Biochemist: The target is a GrlR family regulatory protein from Achromobacter: MLNGLWHLVFQVPGDHGGGAVVIDGGKALGGDAACTYIGKITEQDGEVSGELAIRYVNRAFPPLIPQLPNYTVVVIGRLDGKSLKLVGTLPGVPGAPEISITGTKHTDL

The starting antibody Fv, numbered sequentially along each chain, is: VH: QVQLQQSGAELVKPGASVKLSCKASGYTFTDHNMNWVRQRPEQGLEWIGWILPYNDNTQYNEKFKGKATLTTDTSSSTAYMQLSRLTSEDSAVYFCARSPTRYNGAYWGQGTLVTVSA VL: DIVMTQSPATLSVTPGDRVSLSCRASQSILTALHWYQQKSHESPRLLIKYATTLESGIPSRFSGSGSGSDFTLSINSVEPEDVGVYYCQNVNKFPLTFGAGTKLELK

Predicted starting complex, target first:
Amino acid sequence: MLNGLWHLVFQVPGDHGGGAVVIDGGKALGGDAACTYIGKITEQDGEVSGELAIRYVNRAFPPLIPQLPNYTVVVIGRLDGKSLKLVGTLPGVPGAPEISITGTKHTDL
Amino acid sequence: QVQLQQSGAELVKPGASVKLSCKASGYTFTDHNMNWVRQRPEQGLEWIGWILPYNDNTQYNEKFKGKATLTTDTSSSTAYMQLSRLTSEDSAVYFCARSPTRYNGAYWGQGTLVTVSA
Amino acid sequence: DIVMTQSPATLSVTPGDRVSLSCRASQSILTALHWYQQKSHESPRLLIKYATTLESGIPSRFSGSGSGSDFTLSINSVEPEDVGVYYCQNVNKFPLTFGAGTKLELK
Repeated sequence: MLNGLWHLVFQVPGDHGGGAVVIDGGKALGGDAACTYIGKITEQDGEVSGELAIRYVNRAFPPLIPQLPNYTVVVIGRLDGKSLKLVGTLPGVPGAPEISITGTKHTDL
Repeated sequence: QVQLQQSGAELVKPGASVKLSCKASGYTFTDHNMNWVRQRPEQGLEWIGWILPYNDNTQYNEKFKGKATLTTDTSSSTAYMQLSRLTSEDSAVYFCARSPTRYNGAYWGQGTLVTVSA
Repeated sequence: DIVMTQSPATLSVTPGDRVSLSCRASQSILTALHWYQQKSHESPRLLIKYATTLESGIPSRFSGSGSGSDFTLSINSVEPEDVGVYYCQNVNKFPLTFGAGTKLELK
């Protein structure tokens, strides 16, 4: 079940980070030390898709992609029990890296 | 003190396999990508691949797919690279290296010499 | 694959010289570039991460600049211990390719 509080690990080729997101009825709200995440993530038959608007809000911490303080990541992947495996891309951003996203459900809603 | 201690030199015959180890200490092993890098005699550095021990996610340079296999043992904080079907072209020093992050620096093992000789 | 082109291949210097080492990427890698130093018979050492951030413990005579596809490592006043090979590495897109290196040597 996709609804829940998720711990996420994000990997780009040169770095990684973590964050938390609540998914409830297709809405996704979360963040990390540097950024907030707002968007939509939905599931059908184990297939997950969606998008997150990432906003750099806390300048005390460097964002995962330092040149891009605000961007949209488009995600696709799969849900398997309490695990998520997603790939994120940044449409319209030349030179942007692909983001590997893995998630573990911490709590149901 | 972050340390990456690599296994000792290997002398092997063509066609054999070898499994190299890289024992990490001084940091949380699961929090950092571990890279493997080849340096052939008198040549530069070649990126082989990386693994994140947290979730075992890997990426390989296409040149090394089928040649190199990366694994970890989180209970011993050790990364492994198996090299298969060795040829003389695989004779090199192999490094493990912890990726730098926005917050943390990089660290390199001392290297393991692999010599493939008939 | 992103090709990282370093120039010059060899740079002969006198202590006290200001030097610049060039690294060009075949496509934009933003600022996702690291600089390493490798002295003879040693493992590489990180000098600069993300094009411009000086690694802790690295002397302040080293600096990095650039973004996109053109990057420079600068040594403000070369010391004899700076002899070695300097590598840039793409860390934006797989494979995480290195340049061929610039050898820094004393005249």

All structures and binding outcomes here are predictions from modeled interfaces, not measurements.

How does heavy Y54F + heavy P100S + light Y50P fare?

Structural biologist: It is predicted to be deleterious. In the starting design, heavy Y54 rests against target V9, heavy P100 grazes target G14, and light Y50 hydrogen-bonds to target D15 and the G14 backbone. Proline cannot supply the tyrosine's hydrogen bonds, but the mutant has no reliable pose, and any of the three mutations could be responsible.

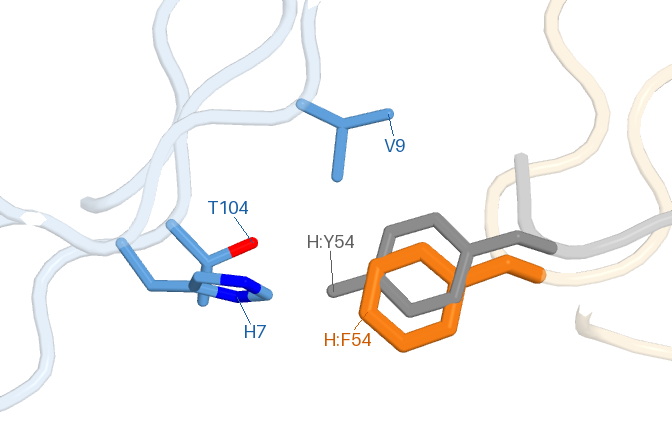
Heavy Y54F near target H7, V9 and T104, with the old side chain gray, the new one orange and target residues blue. Each close-up shows one of several predicted models, with close polar atoms joined by dashes; a bond that most other predictions lack is treated as absent in the text.

Biochemist: What about heavy R102K alone?

Structural biologist: That is expected to reduce affinity. This CDR-H3 arginine forms a salt bridge with target D15, hydrogen-bonds to the target backbone at H16 and P62, and lies against P62, P63 and L64. The lysine mutant cannot be placed with confidence. Lysine keeps the charge, so I infer that arginine's broad guanidinium group, which donates several hydrogen bonds at once, also matters.

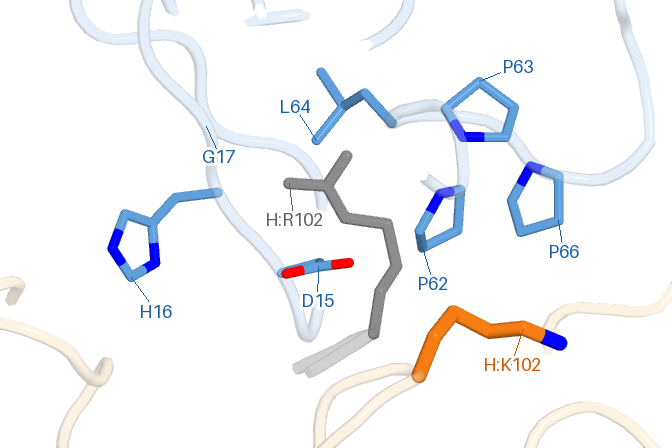
Heavy R102K among target D15, H16, P62 and L64.

Biochemist: And heavy N33G + light Y50L + light V91F?

Structural biologist: It is inferior to the incumbent by the score. Glycine cannot make heavy N33's hydrogen bond to target Q11, and leucine lacks the hydroxyl of light Y50. Light V91 pairs backbone to backbone with target G14, where a ring might be crowded. With the pose uncertain, these remain possibilities.

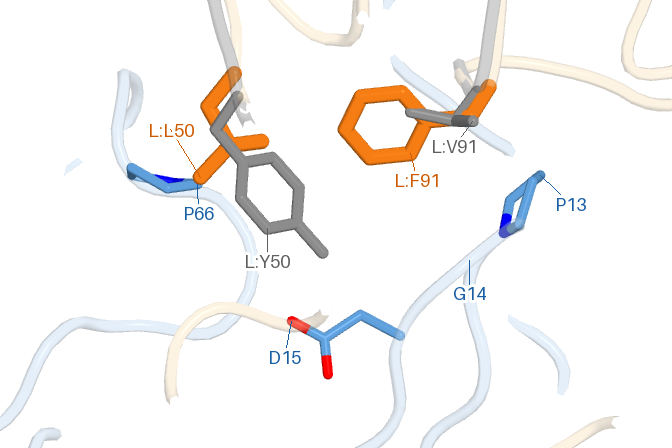
Light V91F and Y50L beside target P13, G14, D15 and P66.

Biochemist: What does heavy R102F do?

Structural biologist: The predicted affinity drops sharply, and no dependable pose emerges. A ring could in principle lie against the target's prolines, but it offers neither a charge for D15 nor side-chain hydrogen bonds. Hydrophobic bulk seems a poor substitute here.

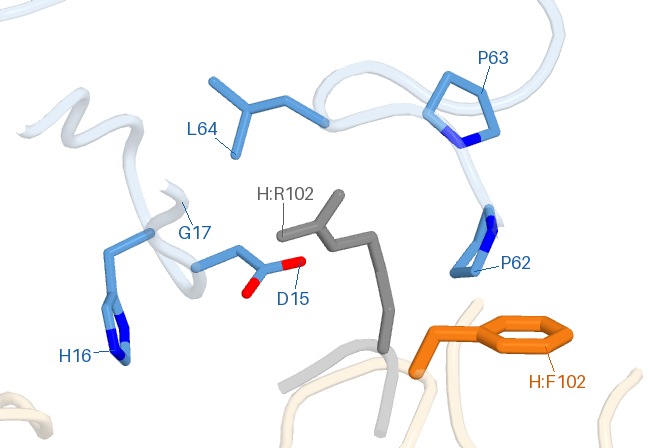
Heavy R102F with target D15, H16, P62 and P63.

Biochemist: Take heavy T101S + heavy R102Y + light Y50F.

Structural biologist: That is predicted to be strongly deleterious. All three original residues touch target D15. The mutations remove a methyl group, the salt-bridging charge and a hydrogen-bonding hydroxyl, respectively. The new arrangement is unresolved, though losing the arginine is a plausible cause given the single mutants.

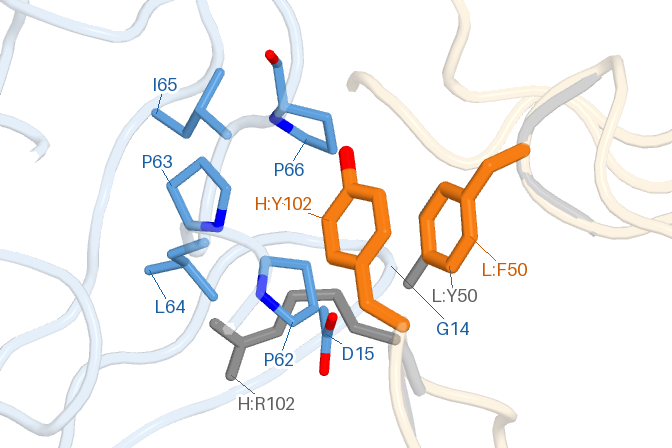
Heavy R102Y and light Y50F, overlaid on the earlier design's pose, near target G14, D15, P62 and P66.

Biochemist: How about heavy N33S + heavy Y103R + light L30F?

Structural biologist: This mutant is expected to enhance affinity and becomes the incumbent. In CDR-L1, light L30 lay against target Q67 and G95, whereas the phenylalanine reaches I65, L68 and V93, a hydrophobic patch well suited to a ring. Heavy S33 gives up the hydrogen bond to target Q11, and heavy R103 keeps target P62 but not F61.

Elsewhere, light T52 gains a hydrogen bond to target Q67, and light Y50 now rests on target P66. Heavy D31, L52 and Y54 lose their hold on target H16, Q11 and V9. The interface seems to shift toward the light chain, though this mutant cannot apportion the credit.

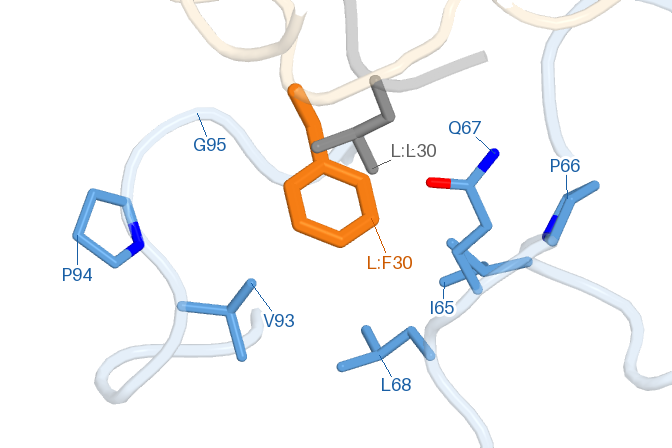
Light L30F with target I65, Q67, L68, V93 and G95.

Biochemist: From there, what does heavy R103K do?

Structural biologist: It is predicted to be neutral, so the arginine stays. Both side chains lean on target P62, a contact that lysine's methylene groups can presumably make just as well.

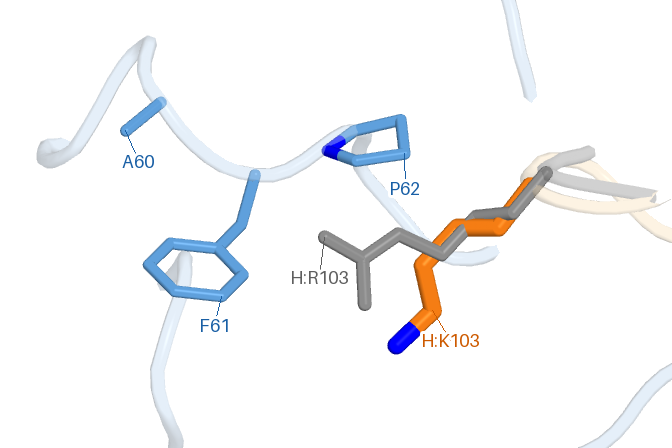
Heavy R103K beside target A60, F61 and P62.

Biochemist: And heavy L52M + heavy R102H?

Structural biologist: By the score, it is far inferior, and its pose is unreliable. Heavy L52 only brushes target Q11 in the incumbent, while R102 still ties target D15 to the backbone of H16, P62 and P63. Histidine is shorter and mostly uncharged, so it is the likelier culprit.

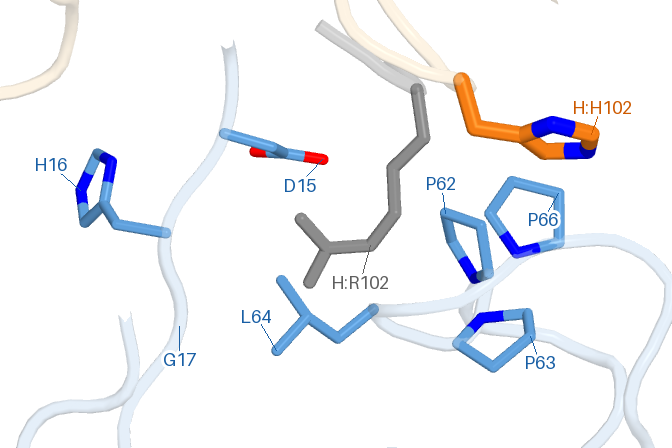
Heavy R102H amid target D15, H16, P62 and P63.

Biochemist: What happens with heavy R103L + light S28K + light K93G?

Structural biologist: Affinity is expected to fall steeply. Locally little changes: heavy L103 still meets target P62, light G93 still grazes target P13, and light K28 loses the serine's faint contact with target P94 and G95. However, packing is lost between heavy R102 and target D15, light F30 and target I65, and light T31 and target Q67. Heavy D31, L52 and Y54 regain their starting contacts, apparently without compensating. Which mutation drives this is unclear.

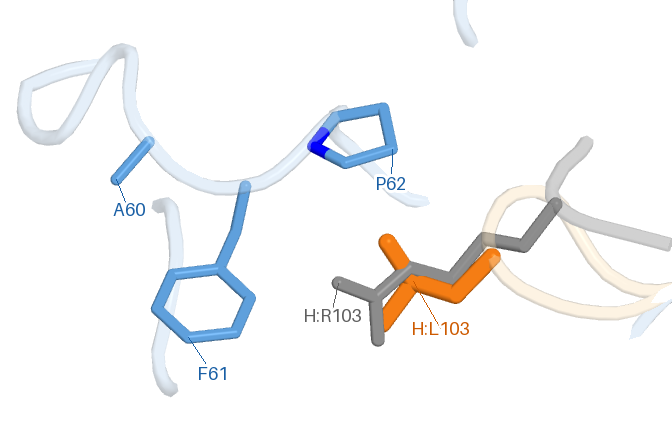
Heavy R103L next to target A60, F61 and P62.

Biochemist: Suppose heavy R103Y restores the original residue.

Structural biologist: The prediction is essentially unchanged, and the incumbent stands. Tyrosine covers target P62 too, so the position appears not to need a charge. This also suggests that the earlier gain came from heavy N33S, light L30F or both.

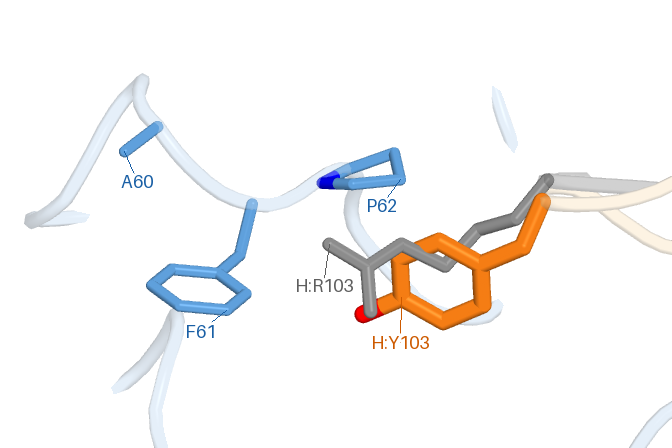
Heavy R103Y alongside target A60, F61 and P62.

Biochemist: What of heavy R103I + light Y50I?

Structural biologist: The pair is predicted to be highly deleterious. The original residues sit against target P62 and P66, respectively. Isoleucine, short and branched near the backbone, may cover a proline less well, but without a trustworthy pose I cannot say which site suffers.

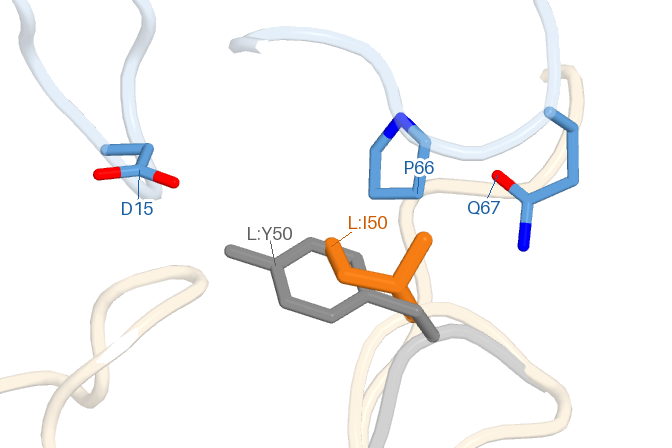
Light Y50I near target D15, P66 and Q67.

Biochemist: Consider heavy R102I + light Y50F + light N92R.

Structural biologist: A large loss of affinity is expected, with no settled pose. Isoleucine cannot reproduce heavy R102's polar network, which may be explanation enough. Light F50 keeps a ring that could meet target P66. Light R92 puts a long, charged chain where asparagine hydrogen-bonded to the target G95 backbone and touched P97. Their separate effects are unknown.

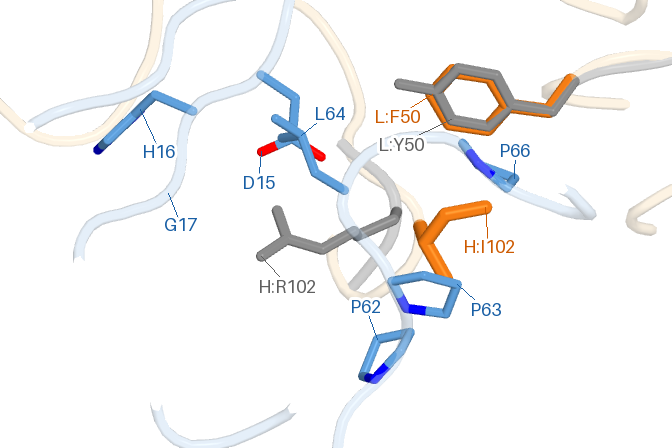
Heavy R102I and light Y50F, superimposed on the earlier design's pose, with target D15, H16, P62 and P66.

Biochemist: And light A32F by itself?

Structural biologist: It is predicted to be beneficial and is carried forward. The CDR-L1 alanine makes no lasting contact, whereas phenylalanine reaches target V12, I65, P66 and P97. The gain belongs to this one mutation, probably because it fills vacant space against a nonpolar surface.

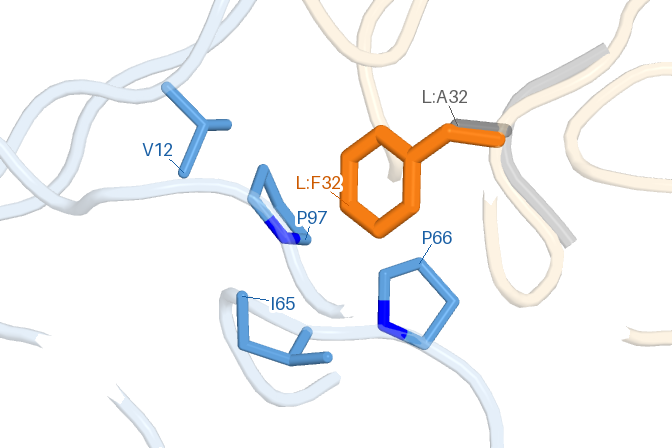
Light A32F among target V12, I65, P66 and P97.

Biochemist: How does heavy P100L + light T52D compare?

Structural biologist: It falls far below the incumbent by the score. Light D52 keeps the hydrogen bond to target Q67, and heavy L100 only skims target G14 and D15, much as proline skimmed G14. But heavy R102 loses its packing on target D15 and its hydrogen bonds to the P62 and P63 backbone. Perhaps proline holds CDR-H3 in shape for the arginine, although the new negative charge could also contribute.

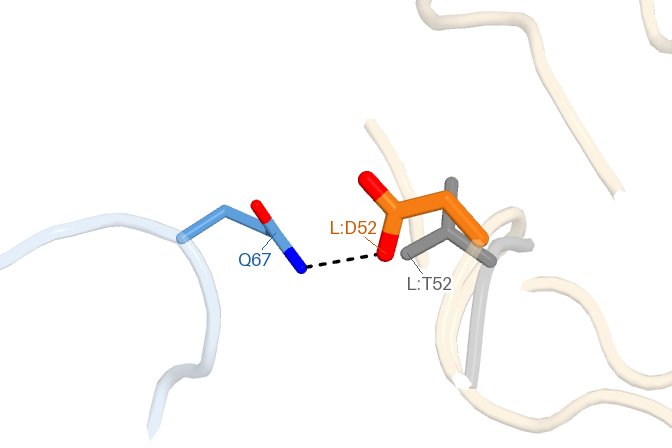
Light T52D beside target Q67.

Biochemist: What about light F32M + light N92A?

Structural biologist: Together they are expected to enhance affinity, and both are kept. Of the ring's target partners, methionine retains only P97. Light A92 gives up the hydrogen bond to target G95 and just brushes P13, G95 and P97. In exchange, light S28 hydrogen-bonds to the target P94 backbone, and light F30 adds target G95. The local losses do not explain the gain. Smaller or more flexible side chains may let CDR-L1 settle closer, but neither mutation is isolated.

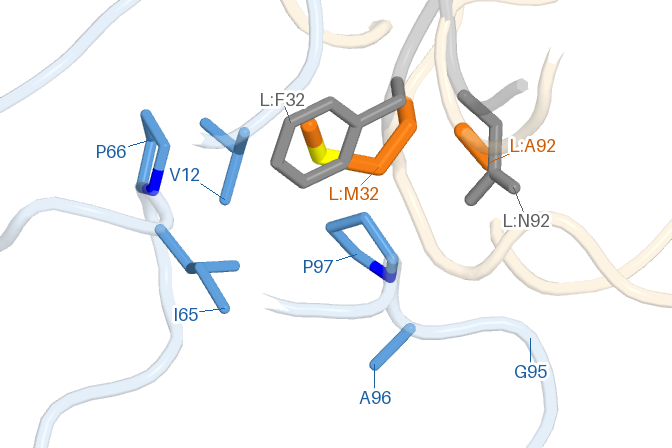
Light F32M and N92A with target V12, I65, P66, G95 and P97.

Biochemist: Which design is best overall?

Structural biologist: The one with heavy N33S + heavy Y103R + light L30F + light A32M + light N92A. It is far superior to the start by the score, and its interface is modeled with confidence.

Its sequence is: VH: QVQLQQSGAELVKPGASVKLSCKASGYTFTDHSMNWVRQRPEQGLEWIGWILPYNDNTQYNEKFKGKATLTTDTSSSTAYMQLSRLTSEDSAVYFCARSPTRRNGAYWGQGTLVTVSA VL: DIVMTQSPATLSVTPGDRVSLSCRASQSIFTMLHWYQQKSHESPRLLIKYATTLESGIPSRFSGSGSGSDFTLSINSVEPEDVGVYYCQNVAKFPLTFGAGTKLELK

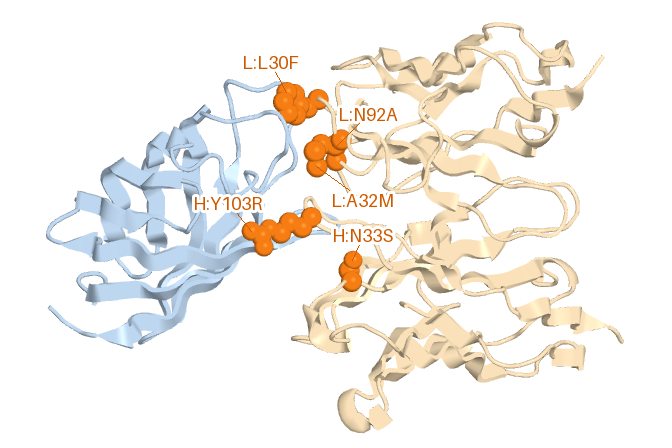
The final complex, with the target pale blue, the binder pale orange and side chains that differ from the start as orange spheres.

Biochemist: So what does this target want from a binder?

Structural biologist: The predictions favor arginine at heavy 102, pairing with target D15 and hydrogen-bonding to nearby backbone. Heavy 103 is more tolerant, with arginine, lysine or tyrosine all covering target P62.

On the light chain, they favor nonpolar side chains in CDR-L1: phenylalanine at 30 against target I65, L68 and V93, and phenylalanine or methionine at 32 against target P97. Methionine does best, though it is seen only alongside alanine at 92. Small hydroxyl residues suit the polar sites, with light S28 bonding to the target P94 backbone, and light T31 and T52 to target Q67. Light F94 and L96 cover target P13, while the starting heavy-chain contacts with target V9 and Q11 appear dispensable.

Above all, the predictions argue against replacing heavy R102, even with lysine. Changes to heavy P100 or light Y50 also call for caution: every mutant carrying one is predicted to be worse, although neither position is changed alone.